# Shaping an Antibody Interface on a DUF2007 Domain

The surface covered by the starting antibody Fv runs across several strands of a bacterial DUF2007 domain-containing protein and onto a loop rich in leucines and aromatic residues. Charged side chains lie among these hydrophobic ones. Every structure and binding effect described here is predicted by computation, not measured.

Target: MDEKLVTISTHGTIMDAEIEKSLLESEGIEGFIRNLFANALYPGLLGEVELQVREEDVEKALVALGR

Starting design: VH: EVQLQESGPSLVKPSQTLSLTCSVTGVSISSFDWNWIRKFPGNKFEYMGYIQSEGNLDYNPSLKSRISFTRDTSKNQFYLKLNSVTTEDTATYYCAISEGAIWGAGTTVTVSS VL: DVVMTQSPVSLPVSLGDQASISCRSSQSLLAIYVGTRLHWFLQKPGQSPKLLIYKVSNRFSGVPDRFSGSGSGTDFTFKISRVEAEDLGVYFCFQGQESPYTFGGGTKLEIK

Here is the predicted structure of the unmutated complex.
Amino acid sequence: MDEKLVTISTHGTIMDAEIEKSLLESEGIEGFIRNLFANALYPGLLGEVELQVREEDVEKALVALGR
Amino acid sequence: EVQLQESGPSLVKPSQTLSLTCSVTGVSISSFDWNWIRKFPGNKFEYMGYIQSEGNLDYNPSLKSRISFTRDTSKNQFYLKLNSVTTEDTATYYCAISEGAIWGAGTTVTVSS
Amino acid sequence: DVVMTQSPVSLPVSLGDQASISCRSSQSLLAIYVGTRLHWFLQKPGQSPKLLIYKVSNRFSGVPDRFSGSGSGTDFTFKISRVEAEDLGVYFCFQGQESPYTFGGGTKLEIK
Repeated sequence: MDEKLVTISTHGTIMDAEIEKSLLESEGIEGFIRNLFANALYPGLLGEVELQVREEDVEKALVALGR
Repeated sequence: EVQLQESGPSLVKPSQTLSLTCSVTGVSISSFDWNWIRKFPGNKFEYMGYIQSEGNLDYNPSLKSRISFTRDTSKNQFYLKLNSVTTEDTATYYCAISEGAIWGAGTTVTVSS
Repeated sequence: DVVMTQSPVSLPVSLGDQASISCRSSQSLLAIYVGTRLHWFLQKPGQSPKLLIYKVSNRFSGVPDRFSGSGSGTDFTFKISRVEAEDLGVYFCFQGQESPYTFGGGTKLEIK
């Protein structure tokens, strides 16, 4: 069963989120991209691309991203 | 324009499995989060769960032993199965995109002998 | 589970009045890296719910500016500055912050 996913950063584009996801994966941390409320779906809707990790990985992920 | 339409039986007998389909037009279902939500008599909503664009699932723990979501990206359809229904599962069932940005029209399901 | 408590349950108003609806969560909806996913919906009789306000204070596309939302933490407020007849229905708050996501019990807006 999957653990709870926690958002650790948000980005303006999928590309920026993929860059951070790749960094996490190089450190052995699985990242998950969530594109909630994307602008392209509805004009005027403000949304951001989220990068998520499993709850157990939050602290390791923040260290890996220098946060 | 994004449109969602639920379909399935309007009457299900107790102990049977309820199966519903959400048909989506206007976007690819692989690009967003998709939700099932139901409204009981008396204006009480229950969030049943979601499937994320990458395929990760989250089910309401109250339903976890009985519920499953699947999708068929080639048909652009998202599915609900709810096993072992009782009269307490009588509700209007909705599918929705992105935590309710757009909802389907809803389909009323009655569980009765 | 996060319990969302709305008040009032029923809100009779005259056309042109301001309406105010409260939503309280049983735990804080603050988050370090994301905005607060507190949304407001309207369900008119015979219709599916429609999103009005997302992430506390943002109006969804096509929603008139007489609708607004505010709040933080556990206390959230939805307001209509001048009620119109088309605003009748049941208003729900919703949190998408902590799974399982939960709805408030609803506030029925009625014209006297």

Binder residues carry the prefix H: (heavy chain) or L: (light chain), and unprefixed residues belong to the target. Numbering is sequential along each chain and follows no antibody scheme. Each round edits the incumbent, the best design so far.

## 1. Heavy positions 54, 56 and 59

The round combines H:Glu54→Tyr, H:Asn56→Leu and H:Tyr59→Arg in CDR-H2. H:Glu54 pairs with Lys21, lies against Phe32 and hydrogen-bonds to the Ile33 backbone. H:Asn56 rests on Leu5 and Phe32, while H:Tyr59 has no steady partner.

The variant is predicted to bind better and becomes the incumbent. H:Tyr54 gives up the salt bridge but keeps the backbone bond and adds packing on Ile33. H:Leu56 puts a nonpolar side chain against Leu5 and Phe32, and H:Arg59 gains a salt bridge and a backbone hydrogen bond with Asp2. Any of these could contribute.

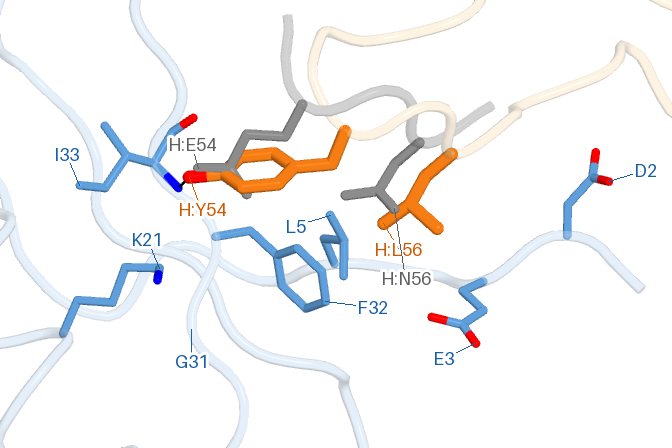
H:Glu54→Tyr and H:Asn56→Leu near Leu5, Lys21, Phe32 and Ile33, with old side chains gray, new ones orange and target residues blue. Throughout, dashed lines are the polar contacts of just the one model drawn; the description keeps to bonds found in a majority of the models.

## 2. Heavy positions 32, 97 and 98 with light position 54

The edits are H:Phe32→Ile, H:Ile97→Leu, H:Ser98→Asn and L:Tyr54→Phe. H:Phe32 and H:Ile97 lean on Leu41, and H:Ser98 bonds to the Leu36 backbone. The framework residue L:Tyr54 contacts Phe37, Leu45 and the Leu46 backbone.

Predicted affinity comes out behind the incumbent's. H:Ile32 only grazes Leu41, H:Leu97 shifts to Tyr42, H:Asn98 bonds to Tyr42 in place of the Leu36 backbone, and L:Phe54 loses the bond to Leu46. Poorer cover of Leu41 is one plausible cause.

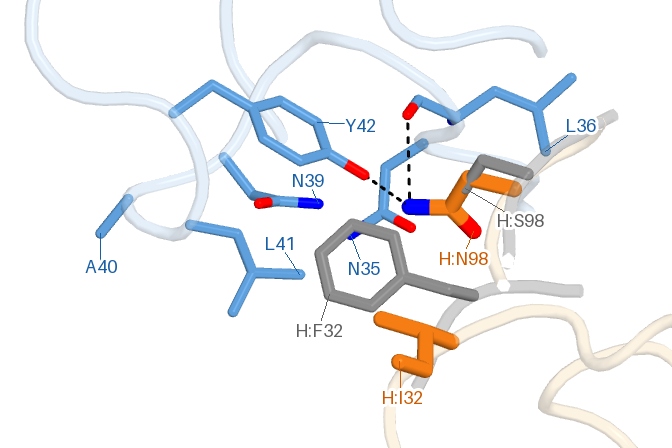
H:Ser98→Asn and H:Phe32→Ile beside Leu36, Leu41 and Tyr42.

## 3. Heavy positions 57, 58 and 99 with light position 32

This round makes H:Leu57→Tyr, H:Asp58→Lys, H:Glu99→Asn and L:Ile32→Lys. H:Leu57 brushes Asp2 and Glu3, and H:Asp58 sits near the like-charged Asp2. H:Glu99 pairs with Arg34 and touches Leu36, whereas L:Ile32 has no stable contact.

Against the incumbent, the variant is modelled to bind far more tightly, and all four edits are kept. H:Tyr57 lies over Met1 and Asp2 and bonds to the backbone of Met1 and Glu3. H:Lys58 replaces a repulsive charge and packs against Glu3, which H:Tyr50 now also engages. H:Asn99 trades its salt bridge for contact with Phe37, and L:Lys32 stays unengaged. A better fit to the acidic N-terminus probably underlies the gain.

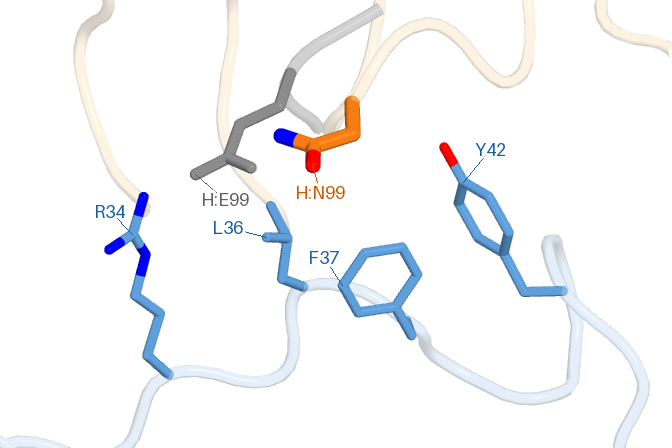
H:Glu99→Asn among Arg34, Leu36, Phe37 and Tyr42.

## 4. Heavy position 98 with light positions 33 and 101

The edits are H:Ser98→Phe, L:Tyr33→Asp and L:Tyr101→Val. H:Ser98 bonds to the Leu36 backbone and L:Tyr101 to Arg34. In CDR-L1, L:Tyr33 lies along Thr7, Ile8 and Ser9, bonds to the Ile8 backbone and uses its own backbone to bond Thr10.

The variant is expected to bind far worse and is dropped. No reliable binding geometry emerges, so its contacts cannot be read. Crowding at H:98 and the loss of the tyrosines are both conceivable causes.

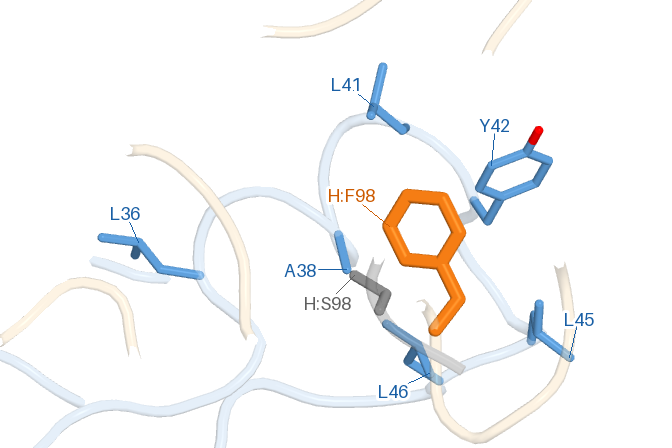
H:Ser98→Phe with Leu36, Ala38, Leu41 and Tyr42.

## 5. Heavy position 33

H:Asp33→Glu lengthens a CDR-H1 side chain that pairs with Arg34 and touches Leu36.

Computed affinity comes out about even, and the incumbent stands. Glutamate keeps the salt bridge and adds packing on Arg34, while H:Tyr50 and H:Tyr57 lose their bonds to Glu3. Either acid seems able to serve Arg34.

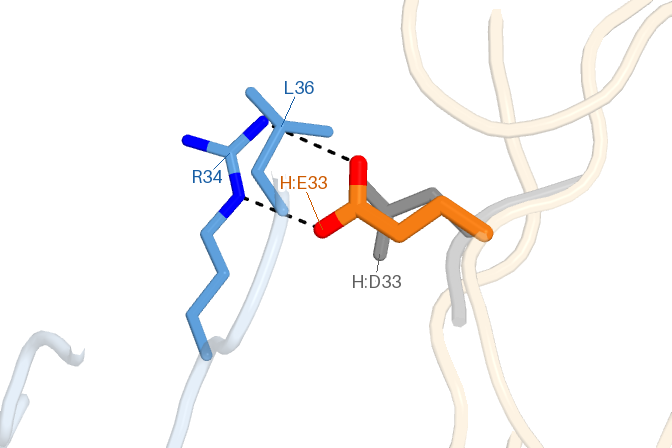
H:Asp33→Glu next to Arg34 and Leu36.

## 6. Heavy positions 33, 97 and 98

H:Asp33→Glu returns with the CDR-H3 edits H:Ile97→Val and H:Ser98→Asn. The old residues contact Arg34 and Leu36, Leu41, and Leu36, respectively.

The variant is predicted to bind more tightly than the incumbent and replaces it. H:Glu33 holds Arg34 and H:Val97 stays on Leu41. H:Asn98 keeps the Leu36 backbone bond, reaches Leu41 and bonds to Tyr42 through its own backbone. Since H:Glu33 alone changes little, the CDR-H3 pair is the likelier source. The same asparagine appears in the weaker variant of round 2, so its value may depend on its neighbours.

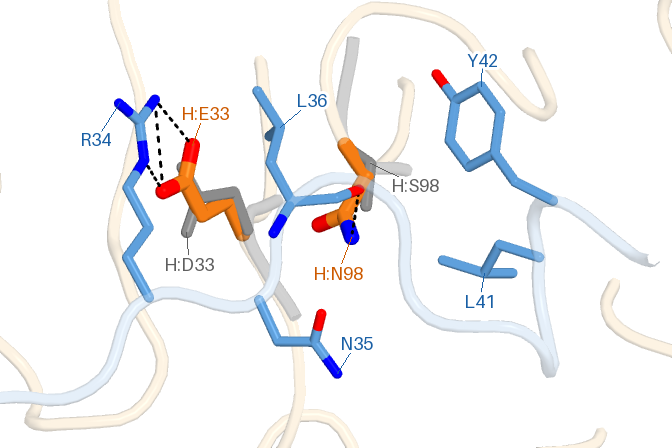
H:Ser98→Asn and H:Asp33→Glu near Arg34, Leu36, Leu41 and Tyr42.

## 7. Light positions 33, 54 and 55

The edits are L:Tyr33→Ala, L:Tyr54→Thr and L:Lys55→Phe. L:Tyr33 covers the stretch from Thr7 to Thr10, and L:Tyr54 meets Phe37, Tyr42 and Leu45. L:Lys55 lies on Phe37 and pairs with Glu48.

Modelled binding is far worse, and the edits are discarded. The complex is too uncertain to interpret, though removing both rings and the lysine's charge plausibly strips away much of the light chain's hold.

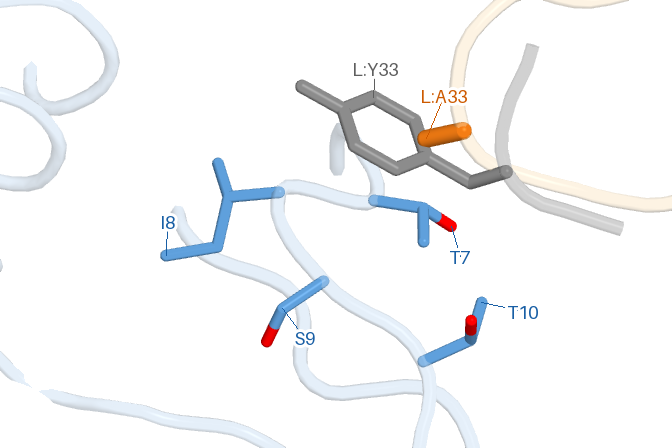
L:Tyr33→Ala beside Thr7, Ile8, Ser9 and Thr10.

## 8. Heavy position 52

H:Gln52→Asn shortens a CDR-H2 side chain that only skims Leu5.

Predicted affinity comes out ahead, making this variant the incumbent. The asparagine has only faint contact with Glu3 and Leu5, and H:Tyr54 loses its packing on Ile33. The contacts do not explain the gain.

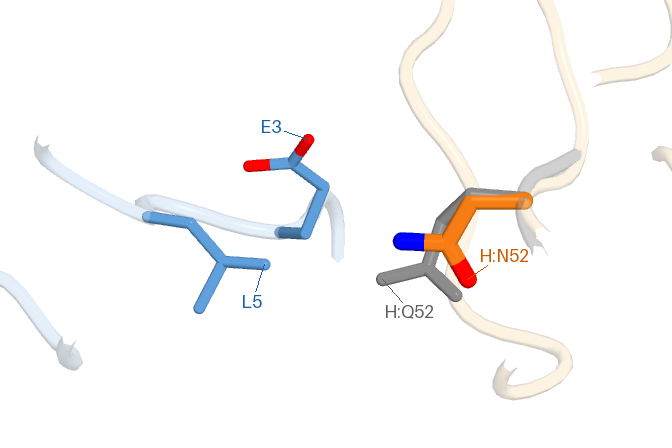
H:Gln52→Asn near Glu3 and Leu5.

## 9. Heavy position 54 with light positions 33, 54 and 101

Four tyrosines change: H:Tyr54→Ser, L:Tyr33→Glu, L:Tyr54→Phe and L:Tyr101→Met. In order, they engage Phe32 and the Ile33 backbone, Thr7 to Thr10, Phe37 and Tyr42, and Arg34.

The variant is computed to bind far more weakly than the incumbent. L:Phe54 retains its packing, but the serine, glutamate and methionine hardly reach their former partners. The loss probably reflects the missing rings and their hydrogen bonds, in unknown shares.

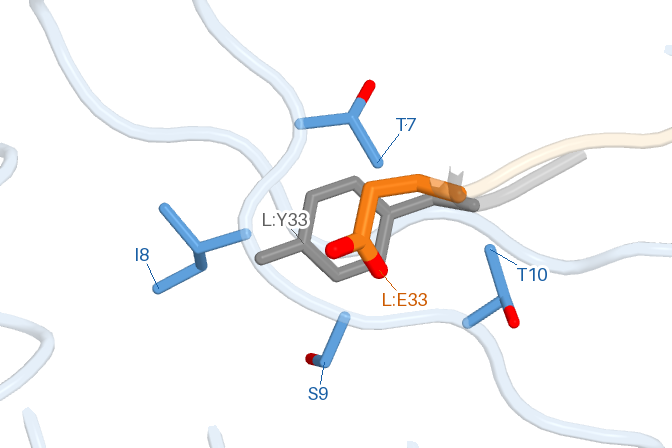
L:Tyr33→Glu alongside Thr7, Ile8, Ser9 and Thr10.

## 10. Heavy positions 33, 56 and 98

The round combines H:Glu33→Asp, H:Leu56→Asn and H:Asn98→Thr. H:Glu33 pairs with Arg34, H:Leu56 rests on Glu3 and Phe32, and H:Asn98 links Leu36, Leu41 and Tyr42.

The variant is expected to bind far worse and is set aside. The salt bridge survives, but H:Asn56 leaves Phe32 and H:Thr98 makes no lasting contact. Given round 5, these latter changes are the likelier causes.

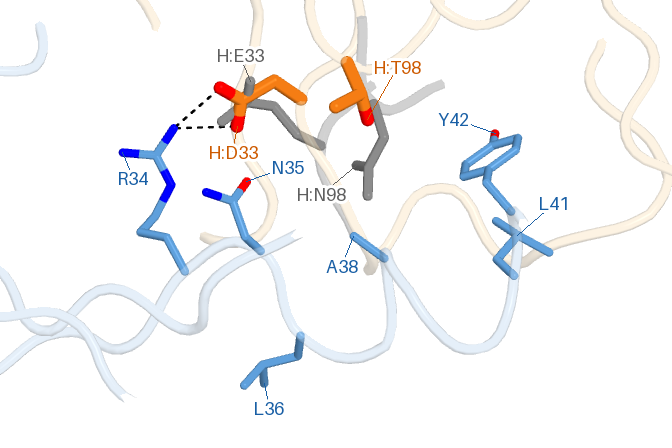
H:Asn98→Thr and H:Glu33→Asp near Arg34, Leu36, Leu41 and Tyr42.

## 11. Heavy position 54

H:Tyr54→Pro replaces the residue that lies against Phe32 and bonds to the Ile33 backbone.

Modelled affinity falls behind the incumbent's. Proline scarcely meets Phe32, and the hydrogen bond disappears. Short, rigid and without a donor group, it appears unable to do either job.

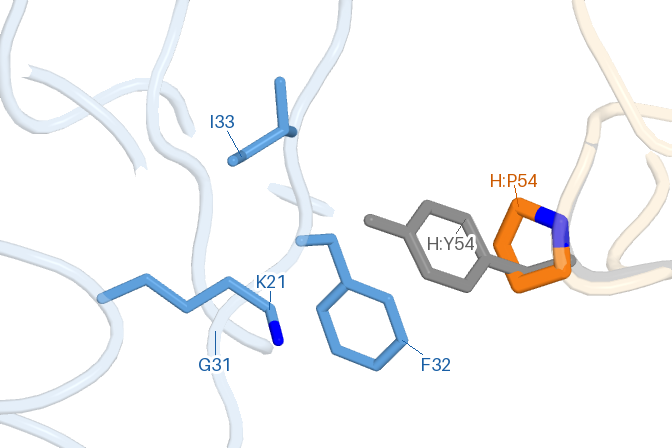
H:Tyr54→Pro near Lys21, Gly31, Phe32 and Ile33.

## 12. Heavy positions 100 and 101 with light position 33

The edits are H:Gly100→Asp, H:Ala101→Tyr and L:Tyr33→Phe. H:Gly100 grazes Tyr42 and H:Ala101 packs against it, while L:Tyr33 follows Thr7 to Thr10.

The variant is predicted to bind more weakly than the incumbent. H:Asp100 finds no partner. H:Tyr101 reaches Leu36, Phe37 and Leu45, but it leaves Tyr42, and H:Asn98 loses its bond there. L:Phe33 keeps its packing but, lacking a hydroxyl, loses the Ile8 bond. The added contacts apparently fail to repay these losses.

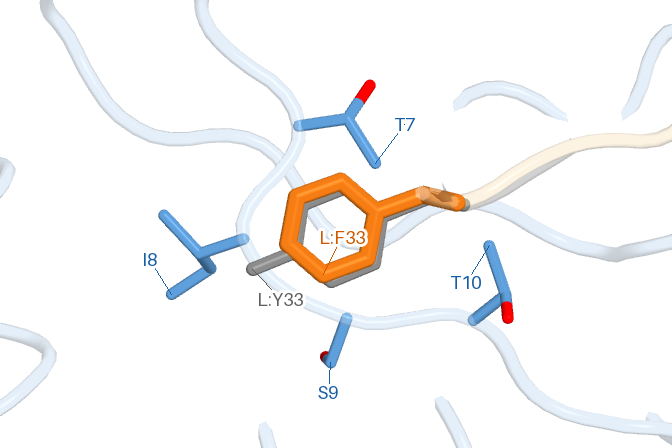
L:Tyr33→Phe against Thr7, Ile8, Ser9 and Thr10.

## 13. Heavy position 56 with light positions 34 and 37

This round makes H:Leu56→Phe, L:Val34→Thr and L:Arg37→Asn. H:Leu56 touches Glu3 and Phe32, and L:Val34 touches Glu48 and Glu50. L:Arg37, though close to the like-charged Arg34, pairs with both glutamates and lies on Leu36 and Phe37.

Computed binding is far worse, so the incumbent remains. H:Phe56 extends its packing to Met1 and Leu5, and L:Thr34 shifts toward Thr7 and Thr10. L:Asn37 forms no salt bridge and little packing, which makes it the leading suspect.

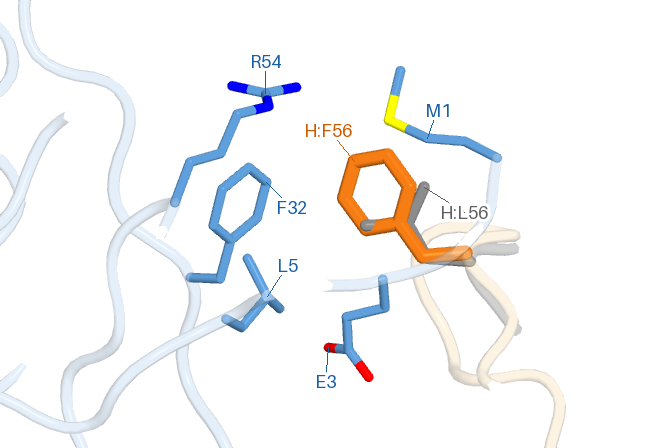
H:Leu56→Phe among Met1, Glu3, Leu5 and Phe32.

## 14. Heavy positions 54, 59 and 98

H:Tyr54→Glu and H:Arg59→Tyr restore starting residues, alongside H:Asn98→Asp. H:Tyr54 engages Phe32 and Ile33, H:Arg59 holds Asp2, and H:Asn98 contacts Leu36, Leu41 and Tyr42.

Predicted affinity comes out far behind. H:Glu54 regains Lys21 and keeps the Ile33 bond. H:Asp98 bonds to Tyr42 and the Phe37 backbone but loses Leu41 and the Leu36 bond. H:Tyr59 releases Asp2, and neighbouring bonds to Glu3 vanish. A loosened N-terminus, or a charge placed in a hydrophobic loop, could account for the result.

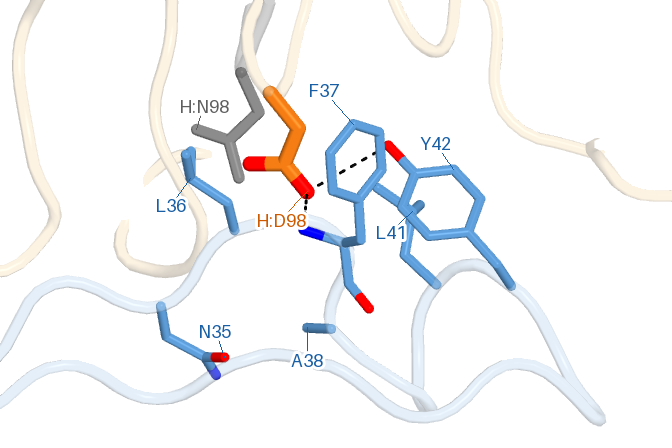
H:Asn98→Asp near Leu36, Phe37, Leu41 and Tyr42.

## 15. Heavy positions 57 and 59 with light position 37

The edits are H:Tyr57→Leu, H:Arg59→Tyr and L:Arg37→Lys. The heavy-chain pair holds Met1 to Glu3, while L:Arg37 spans Leu36, Phe37, Glu48 and Glu50.

The variant is modelled to bind far more weakly than the incumbent. H:Leu57 and H:Tyr59 merely brush the N-terminus. L:Lys37 keeps Leu36 and Glu50 but loses Phe37 and Glu48, suggesting that arginine's broad guanidinium group bridges the acids better. Either site may contribute.

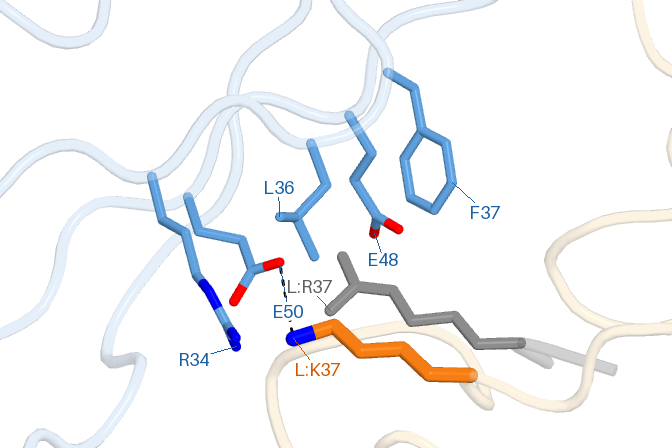
L:Arg37→Lys with Arg34, Leu36, Phe37, Glu48 and Glu50.

## 16. Heavy positions 56 and 59 with light position 34

The round combines H:Leu56→Lys, H:Arg59→Asn and L:Val34→Pro. The old residues contact Glu3 and Phe32, Asp2, and Glu48 and Glu50, respectively.

The variant is expected to bind far worse and is not kept. H:Lys56 finds no steady partner despite the nearby acids, H:Asn59 loses Asp2, and L:Pro34 exchanges Glu48 for Thr7. H:Tyr57 also loses its Met1 bond and Asp2 packing, which suggests that the CDR-H2 contacts support one another.

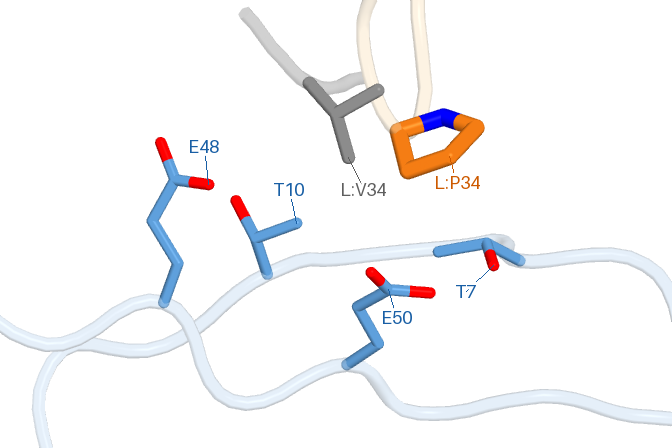
L:Val34→Pro near Thr7, Thr10, Glu48 and Glu50.

## 17. Heavy position 57

H:Tyr57→His alters the ring that covers Met1 and Asp2 and whose residue bonds to the backbone of Met1 and Glu3.

Computed affinity comes out behind the incumbent's. Histidine only skirts Asp2 and Glu3, and H:Tyr50 loses its Glu3 bond as well. Like leucine, it probably lacks the reach to hold the N-terminus in place.

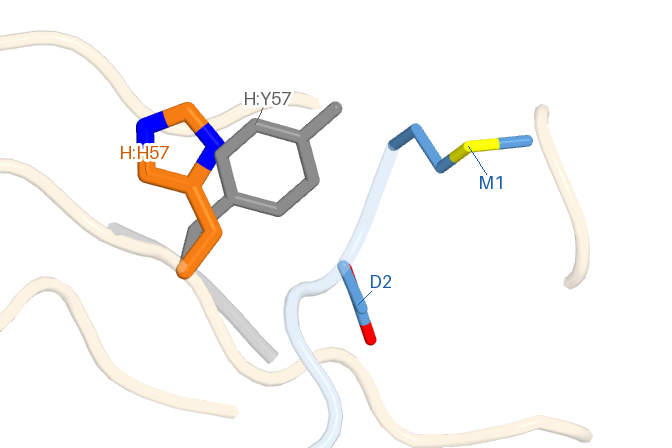
H:Tyr57→His beside Met1 and Asp2.

## What the target asks of a binder

The best design is the variant from round 8, which also carries the edits of rounds 1, 3 and 6. It is predicted to bind far better than the start, with a confidently modelled interface.

Final design: VH: EVQLQESGPSLVKPSQTLSLTCSVTGVSISSFEWNWIRKFPGNKFEYMGYINSYGLYKRNPSLKSRISFTRDTSKNQFYLKLNSVTTEDTATYYCAVNNGAIWGAGTTVTVSS VL: DVVMTQSPVSLPVSLGDQASISCRSSQSLLAKYVGTRLHWFLQKPGQSPKLLIYKVSNRFSGVPDRFSGSGSGTDFTFKISRVEAEDLGVYFCFQGQESPYTFGGGTKLEIK

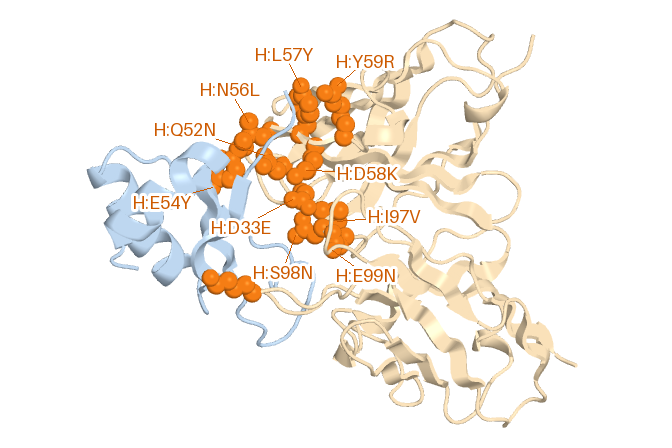
The whole final complex, with the target pale blue, the binder pale orange and side chains that differ from the start as orange spheres.

At the acidic N-terminus, the predictions favor tyrosine at H:57 and basic residues at H:58 and H:59. Beside Phe32 they favor leucine at H:56 and, at H:54, a long side chain such as tyrosine, with a bond to the Ile33 backbone. Asparagine is preferred to glutamine at H:52, for unclear reasons.

Arg34 accepts either acid at H:33 and a hydrogen bond from L:Tyr101. The loop from Leu36 to Tyr42 is best matched in these models by H:Phe32, L:Tyr54 and a compact CDR-H3 with H:Val97, H:Asn98 and H:Ala101. The light chain also supplies L:Tyr33 along Thr7 to Thr10, L:Arg37 for Glu48 and Glu50, and L:Lys55 for Glu48.

The predictions disfavor replacing the contacting tyrosines, removing the arginines that face acids, placing polar residues at H:56, and adding bulk or negative charge to CDR-H3. Only the preferences at H:52, H:54 and H:57 and the tolerance at H:33 rest on single edits; the others are inferred from edits made together.